The target was arylamine N-acetyltransferase from Fibrobacteraceae.

Target sequence: MDSTWAHILSICEQLSTTTYENLTKIIRFSKAQSADQARNFDDSFQNDLDFWMGGGTCFSMTWHLYQQLQKLNLSPRLLMGHKRKEQNIHCALLLPFENKTYLFDPGYLIFDPLEIPEPAPIGTGISFFPLIPNTVQLQNNGSILSLFTGSFQSPLKLRFEFILSGVDVLEFQKHWTESFHREMMTYPVLNRLDKKNGIQYYYQKGNLVTRKKEGSFIQKIEKENQISTLSHLFQLAPEIVEEALKIIEKR

Starting nanobody binder, numbered sequentially along the chain: EVQLVESGGGLVQPGGSLRLSCAASGFTLSSYDMSWVRQAPGKGLEWIGRIDDDGETDYNPSLQSLVTISRDNSKNTLYLQMNSLRAEDTATYYCARENPMLMGAMDYWGQGTTVTVSS

Here is the predicted structure of the unmutated complex.
Amino acid sequence: MDSTWAHILSICEQLSTTTYENLTKIIRFSKAQSADQARNFDDSFQNDLDFWMGGGTCFSMTWHLYQQLQKLNLSPRLLMGHKRKEQNIHCALLLPFENKTYLFDPGYLIFDPLEIPEPAPIGTGISFFPLIPNTVQLQNNGSILSLFTGSFQSPLKLRFEFILSGVDVLEFQKHWTESFHREMMTYPVLNRLDKKNGIQYYYQKGNLVTRKKEGSFIQKIEKENQISTLSHLFQLAPEIVEEALKIIEKR
Amino acid sequence: EVQLVESGGGLVQPGGSLRLSCAASGFTLSSYDMSWVRQAPGKGLEWIGRIDDDGETDYNPSLQSLVTISRDNSKNTLYLQMNSLRAEDTATYYCARENPMLMGAMDYWGQGTTVTVSS
């Protein structure tokens, strides 16, 4: 019992050292004949980490965790995350373990298993997690798990609703394939949590943002420093950064 | 191309009011959560507030009595009304589009408009 939970936490710890990034996804899609072939559905997550140092996006991180938990003879459930105006845009895992149930959402930089609250009607069934530099709240109505996030300077906002009955692998695959055609494939998306120091870094269109409990800072990154800065700060092989940027520029 | 352009900054006396505008192009503003943030000289970013795609607003508790966020969907324009301005409100003000996949982090920013509160 303790050794299984310790192994689960070790897997989460390993994921916490990786970067959420779409660069490896962009490269794979540029080289594949189709989005189905571009998925790293099998064990290619570890290859991307070993050779490219990349963690991928929510689908690849979630799928990797799903496979790791199955290797421990556990029964994780694949969840899709929904917004009111946009369905199936995020994913996560649900795991029953020792009379409790846990949410795993590494694609949202939530690298601790979060115990979901007991189901309750309106305004109850709430759990709060101060996951520095962010805050996270879960609400459970029995069939839908609602994920709220905020910071220490901004209030909580509903981000996703998960239907707790989950989806099968084929449905998960369909949504993963569709994700290759989203707007986020047209520019670099990089998001890293330095969990030890409670610092989140993200990069968007020449702007580097550093988010801490105390506040956020923005820096512009000059084009000539882009490869070195992104490689260093987001822990990515410089070759991967360079290749992905060239693909984006040619589009 | 997504673009956000702020305007309406300038010099204002303490106790005064000012309305900032943010013109959006390349996307439908009302389809996204939008935020106002500011950065005083030598300070970090401070989140002011947000207007959701449903039109609901949330504010930084320390500022909520001073600010109102609204939008005009026909002009694809976001507004920040600021009242009872103080010297500490001197800052560059930005509008930004939230990215739901990044914990509400911003994926597009305007160039900013500067507000100076001084007698």

All structures and binding effects described here were computed and would need confirmation by experiment.

## Mutant 1: D33W/D107Q

In the starting binder, Asp33 (CDR1) formed a salt bridge with target Lys157, and Asp107 (CDR3) lay against target Gln204. D33W/D107Q was classified as strongly affinity-reducing in the prediction. No reliable complex was obtained. Loss of the charge pair may have contributed, but the two mutations were not separated.

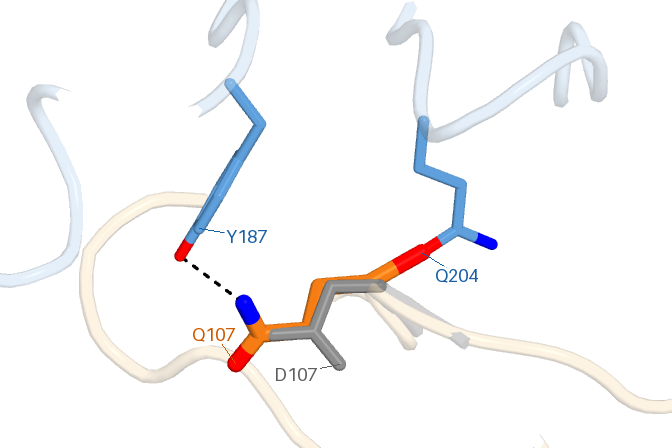
D107Q beside target Tyr187 and Gln204, with the old side chain in gray, the new one in orange and target residues in blue. These views use one predicted model apiece and draw its polar contacts as dashes; only those that persist from model to model count as bonds in the text.

## Mutant 2: M103E

Binder Met103 (CDR3) contacted target Tyr108, Ile110, Asn134 and Thr149, and its backbone hydrogen-bonded to that tyrosine. With M103E, predicted affinity fell sharply relative to the parent sequence. The binder could not be placed with confidence, possibly because burying a carboxylate in this partly nonpolar pocket was costly.

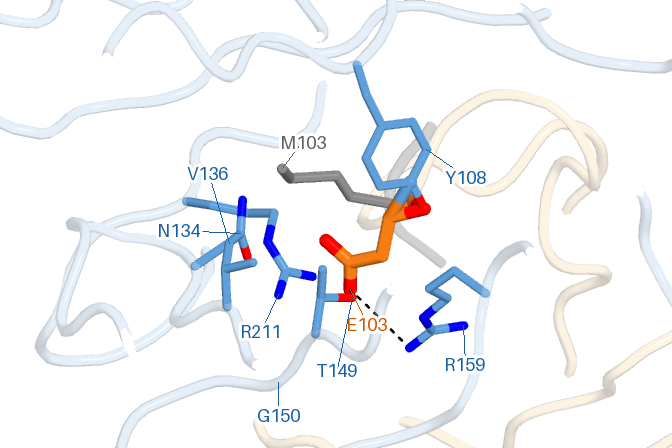
M103E with target Tyr108, Asn134, Val136 and Thr149.

## Mutant 3: M103P

M103P replaced the same methionine, beside target Tyr108 and Ile110, with proline. This was predicted to leave the nanobody binding far less tightly, and the starting design remained the parent sequence. No dependable binding mode emerged. In this background, the loop may not have accommodated proline's shorter reach and constrained backbone.

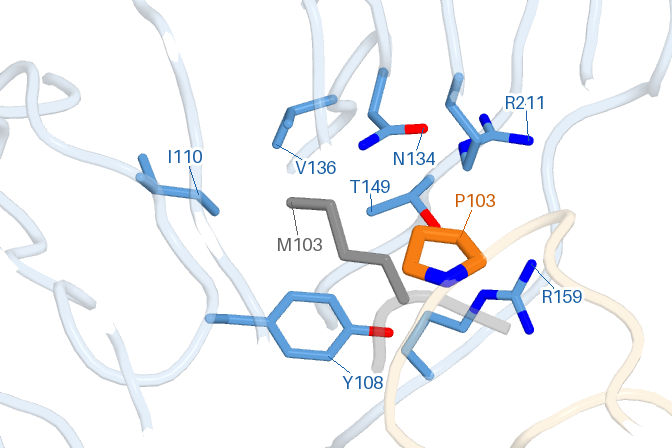
M103P with target Tyr108, Ile110, Asn134 and Thr149.

## Mutant 4: L102I

Binder Leu102 (CDR3) rested on target Val189 and Asn191. L102I was computed to be affinity-enhancing and was carried forward. Ile102 kept both contacts, while binder Asp33 and Asp53 gained salt bridges to target Lys83 and Arg84, respectively, and the binder's Gly104 backbone bonded to target Arg211. The β-branched side chain may have helped by adjusting how the loops sat.

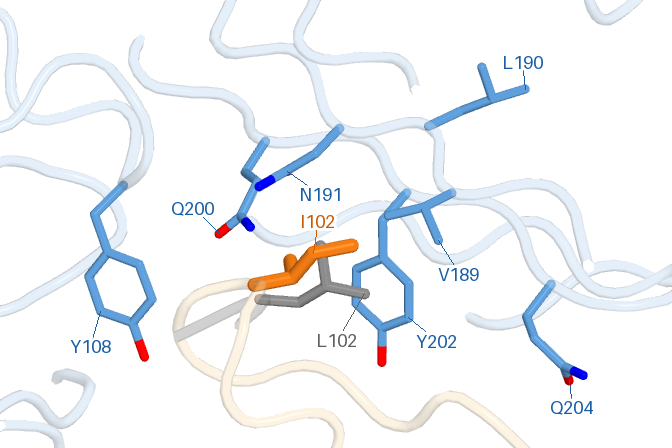
L102I with target Val189, Asn191 and Tyr202.

## Mutant 5: D53Q/E98Q/D107N

Binder Asp53 (CDR2) and Glu98 (CDR3) paired with target Arg84 and Arg159, respectively, and binder Asp107 hydrogen-bonded to target Tyr187 and Gln204. With D53Q/E98Q/D107N, modelled affinity dropped far below that of the parent sequence. The complex was too uncertain to interpret. Neutralizing three acids probably weakened attraction to this basic surface, although no single mutation could be blamed.

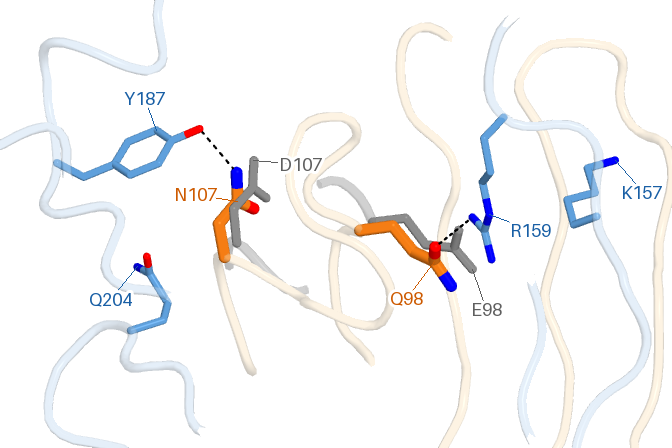
D107N and E98Q with target Lys157, Arg159, Tyr187 and Gln204.

## Mutant 6: D53I

D53I changed only binder Asp53, which paired with target Arg84 and leaned on Lys85. The mutant was expected to bind less tightly and was set aside. Ile53 still touched Lys85 but could not form the salt bridge, suggesting that charge mattered here. A bridge between binder Glu1 and target Lys205 also disappeared.

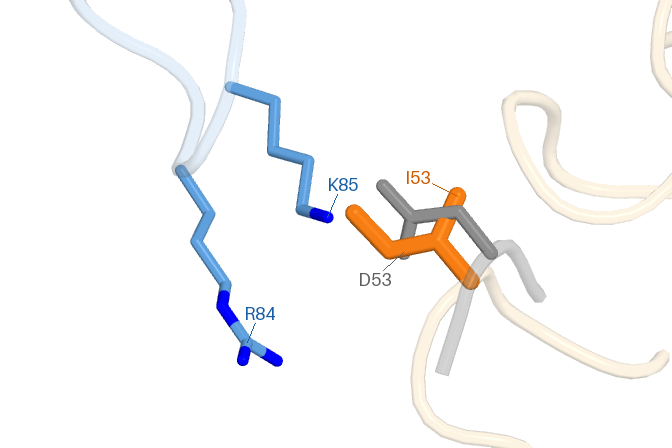
D53I with target Arg84 and Lys85.

## Mutant 7: G104N

Binder Gly104 (CDR3) made only a backbone hydrogen bond to target Arg211. The prediction classed G104N as affinity-enhancing, and it joined L102I in the parent sequence. Asn104 kept that bond, added others to target Asn134, Thr149, Arg159 and the Gly150 backbone, and fitted against Thr149 and Gly150. The small amide apparently satisfied a polar niche that glycine had left empty.

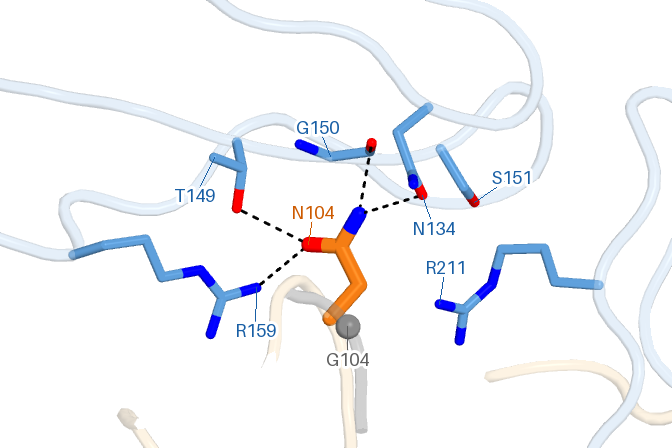
G104N with target Asn134, Thr149, Gly150, Arg159 and Arg211.

## Mutant 8: M103P

M103P recurred in the updated binder, where Met103 contacted target Tyr108, Ile110, Asn134, Val136 and Thr149 and made backbone bonds to Gln200 and Arg211. Predicted affinity decreased greatly relative to the parent sequence. Of those partners, Pro103 kept only Tyr108 and Gln200. Gains elsewhere, including a salt bridge from binder Asp52 to target Lys157, seemingly did not compensate in this background.

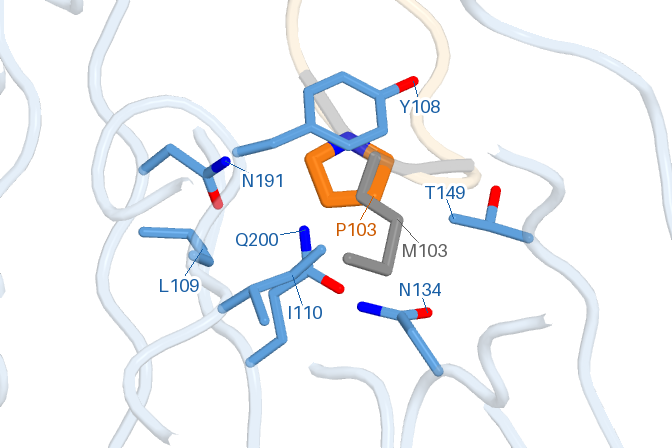
M103P with target Tyr108, Ile110 and Gln200.

## Mutant 9: M101F/A105G

In CDR3, binder Met101 touched target Ile89, and binder Ala105 touched target Tyr202. M101F/A105G was predicted to tighten binding, and both mutations were retained. Phe101 reached target Met184 as well as Ile89, whereas Gly105 only grazed Tyr202. Binder Glu1 also regained its bridge to target Lys205. Better hydrophobic filling, greater loop freedom or both could have been responsible.

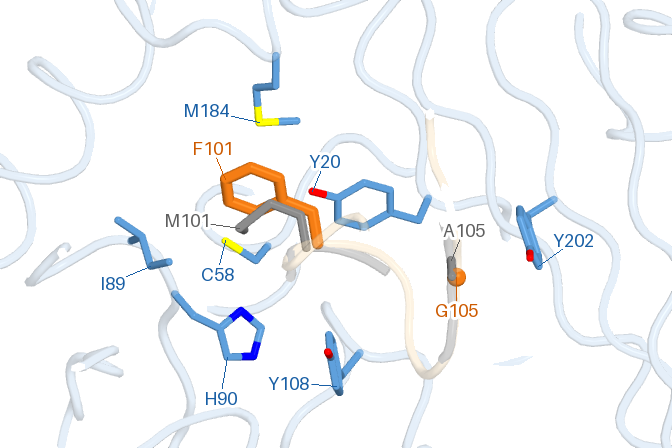
M101F/A105G with target Tyr20, Ile89, Met184 and Tyr202.

## Mutant 10: N99S/M103P

Binder Asn99 (CDR3) lightly brushed target Tyr187 and Val189, while Met103 still filled the pocket around target Tyr108. N99S/M103P was classified as roughly neutral for predicted affinity and was not adopted. Ser99 made no persistent contact, and Pro103 touched target Tyr108 and Leu109, keeping the backbone bond to Gln200. These contacts did not explain why proline was now tolerated; Ser99 or the inherited M101F/A105G may have altered the loop's preferences.

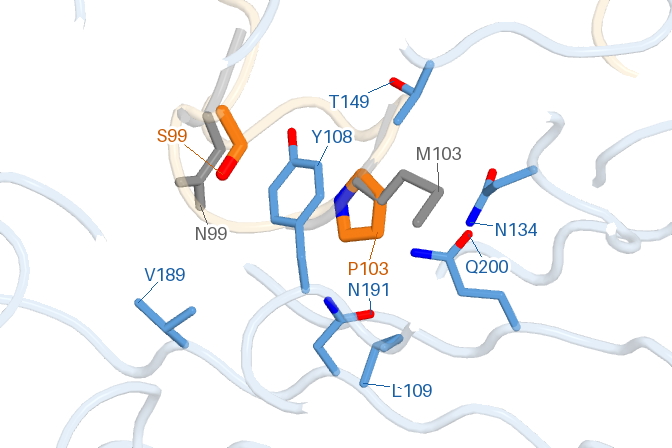
N99S/M103P with target Tyr108, Leu109, Val189 and Gln200.

## Mutant 11: F101V

Binder Phe101 lay against target Ile89 and Met184. With F101V, computed affinity approximately matched that of the parent sequence, which was kept. Val101 contacted target Tyr20 and Met184, suggesting that a smaller hydrophobic side chain could serve by using a different part of the pocket.

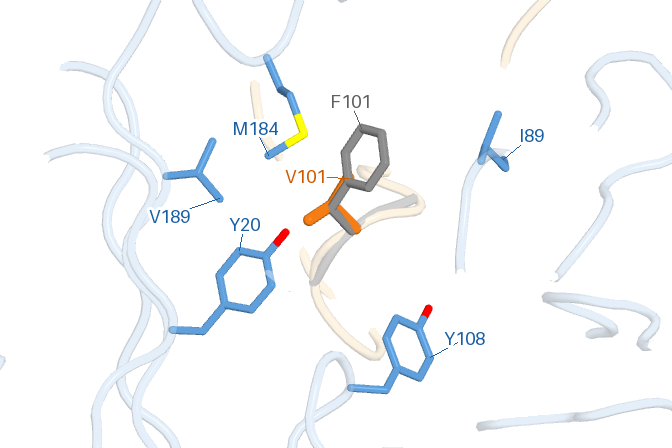
F101V with target Tyr20, Ile89 and Met184.

## Mutant 12: D52Y/I102S/N104Q

Binder Asp52 (CDR2) paired with target Lys157, Ile102 covered target Val189, Asn191 and Tyr202, and Asn104 held the hydrogen bonds around target Thr149. D52Y/I102S/N104Q was expected to leave binding much weaker. No trustworthy structure resulted. A lost salt bridge, reduced nonpolar surface and an overlong amide were all plausible causes.

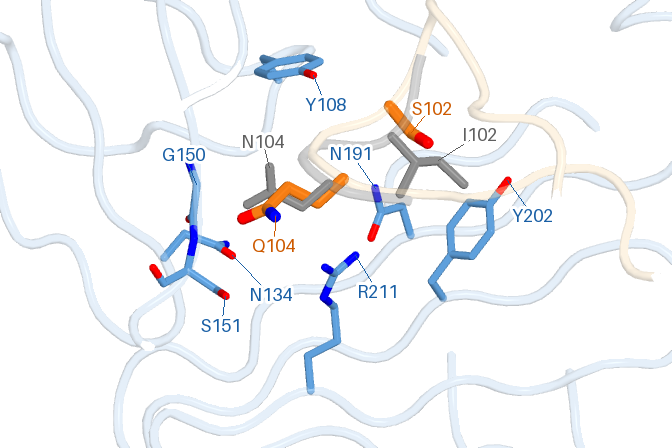
I102S and N104Q with target Asn134, Gly150, Asn191 and Tyr202.

## Mutant 13: D53W/N99H

Binder Asp53 engaged target Arg84 and Lys85, whereas Asn99 only skimmed target Tyr187 and Val189. The prediction classed D53W/N99H as affinity-reducing. Trp53 lay against Arg84 and His99 against Val189, but the salt bridge to Arg84 and the backbone bond to Lys85 were gone. As with D53I, packing appeared a poor substitute for charge, although His99 may also have contributed.

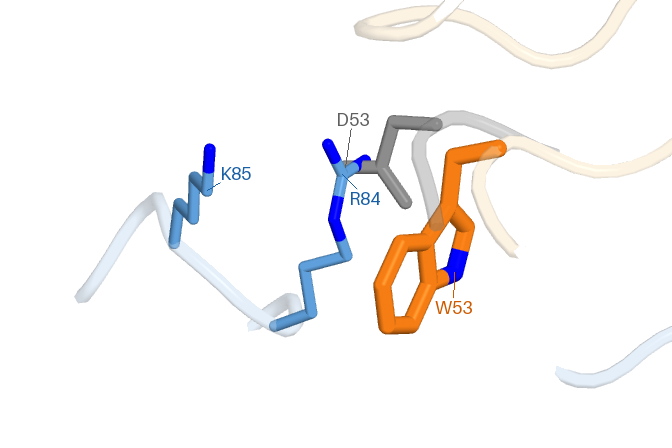
D53W with target Arg84 and Lys85.

## Mutant 14: N104Y/M106L

Binder Asn104 hydrogen-bonded to target Asn134, Thr149, Gly150, Arg159 and Arg211, and the backbone of binder Met106 (CDR3) bonded to target Tyr202. With N104Y/M106L, predicted affinity decreased steeply from that of the parent sequence. Leu106 preserved its backbone bond. Tyr104 touched target Gly150, Ser154 and Arg211 and made a backbone bond to Tyr202, but lost the asparagine's network. A ring too large for the polar niche was the likelier cause, though it was not tested alone.

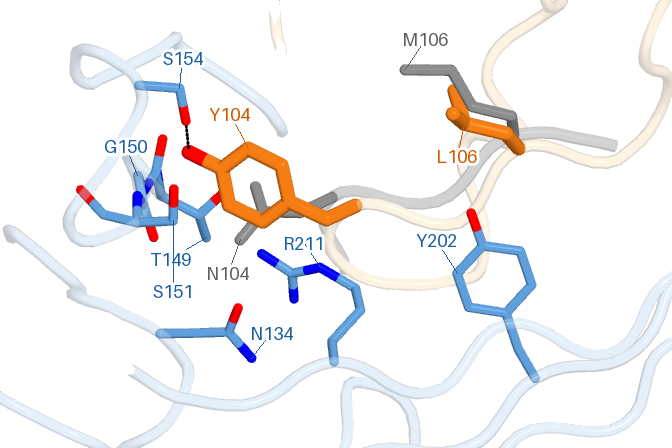
N104Y/M106L with target Gly150, Ser154, Tyr202 and Arg211.

## Mutant 15: F101N/I102L

Binder Phe101 contacted target Ile89 and Met184, and Ile102 contacted target Val189, Asn191 and Tyr202. F101N/I102L was modelled as binding less tightly. Asn101 retained only Met184, while Leu102 kept all three partners. Both the polar group in a hydrophobic pocket and the reversal of L102I may have carried a cost.

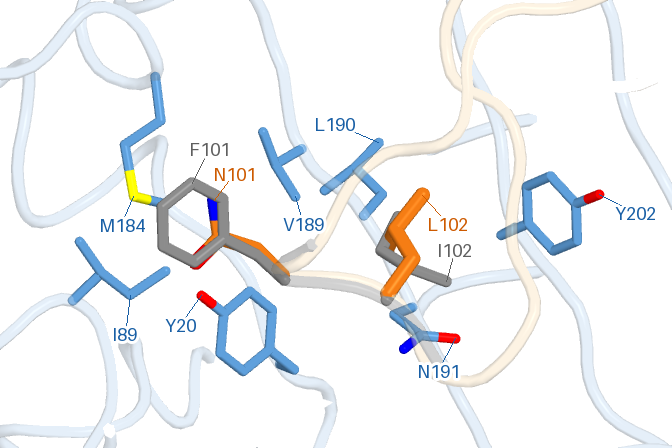
F101N/I102L with target Ile89, Met184, Val189, Asn191 and Tyr202.

## Mutant 16: S31D/Y32K/N99S

In the binder's CDR1, Ser31 had no lasting contact and Tyr32 hydrogen-bonded to target Glu183; in CDR3, Asn99 lightly touched target Tyr187 and Val189. S31D/Y32K/N99S was computed to be affinity-enhancing and was retained. Asp31 formed a salt bridge with target Lys85, which also gained a bond from the binder's Ser30 backbone. Lys32 made only marginal contact with target Glu86 and Glu183, as did Ser99 with target Tyr108. Improved charge complementarity was a plausible explanation, but no mutation was isolated.

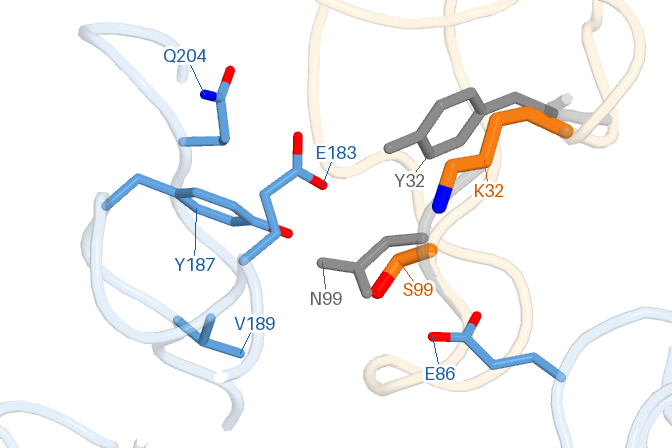
Y32K and N99S with target Glu86, Glu183, Tyr187 and Val189.

## Resulting design and target preferences

The best design carried S31D/Y32K/N99S/M101F/L102I/G104N/A105G. It had a confidently modelled interface and was predicted to bind far better than the starting nanobody.

Final sequence: EVQLVESGGGLVQPGGSLRLSCAASGFTLSDKDMSWVRQAPGKGLEWIGRIDDDGETDYNPSLQSLVTISRDNSKNTLYLQMNSLRAEDTATYYCARESPFIMNGMDYWGQGTTVTVSS

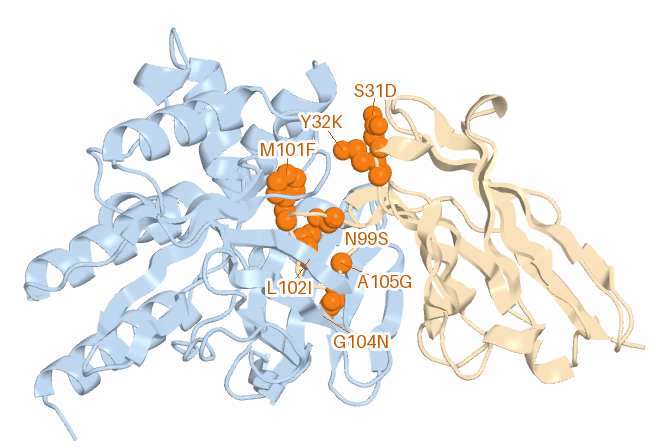
The final complex, with the target in pale blue, the binder in pale orange and side chains differing from the start as orange spheres.

The predictions favored a CDR3 that combined nonpolar packing with a compact polar anchor. Binder position 101 suited phenylalanine or valine near target Met184, position 102 suited isoleucine over leucine against target Val189, and position 104 suited asparagine among target Asn134, Thr149 and Arg159. Methionine was the dependable choice at binder position 103, where proline was tolerated in only one background.

Around this core, the models favored binder acids facing target bases: Asp31 with Lys85, Asp33 with Lys83 and Lys157, Asp53 and Asp54 with Arg84, and Glu98 with Arg159. Of these acids, only Asp53 was mutated alone. Binder framework residues Leu45, Trp47 and Trp109 added packing but were never varied. The predictions argued against removing the acid at binder position 53 or adding one at 103 and, less conclusively because the mutations came in combinations, against neutralizing other interface acids, polar side chains at 101 or 102, and residues larger than asparagine at 104.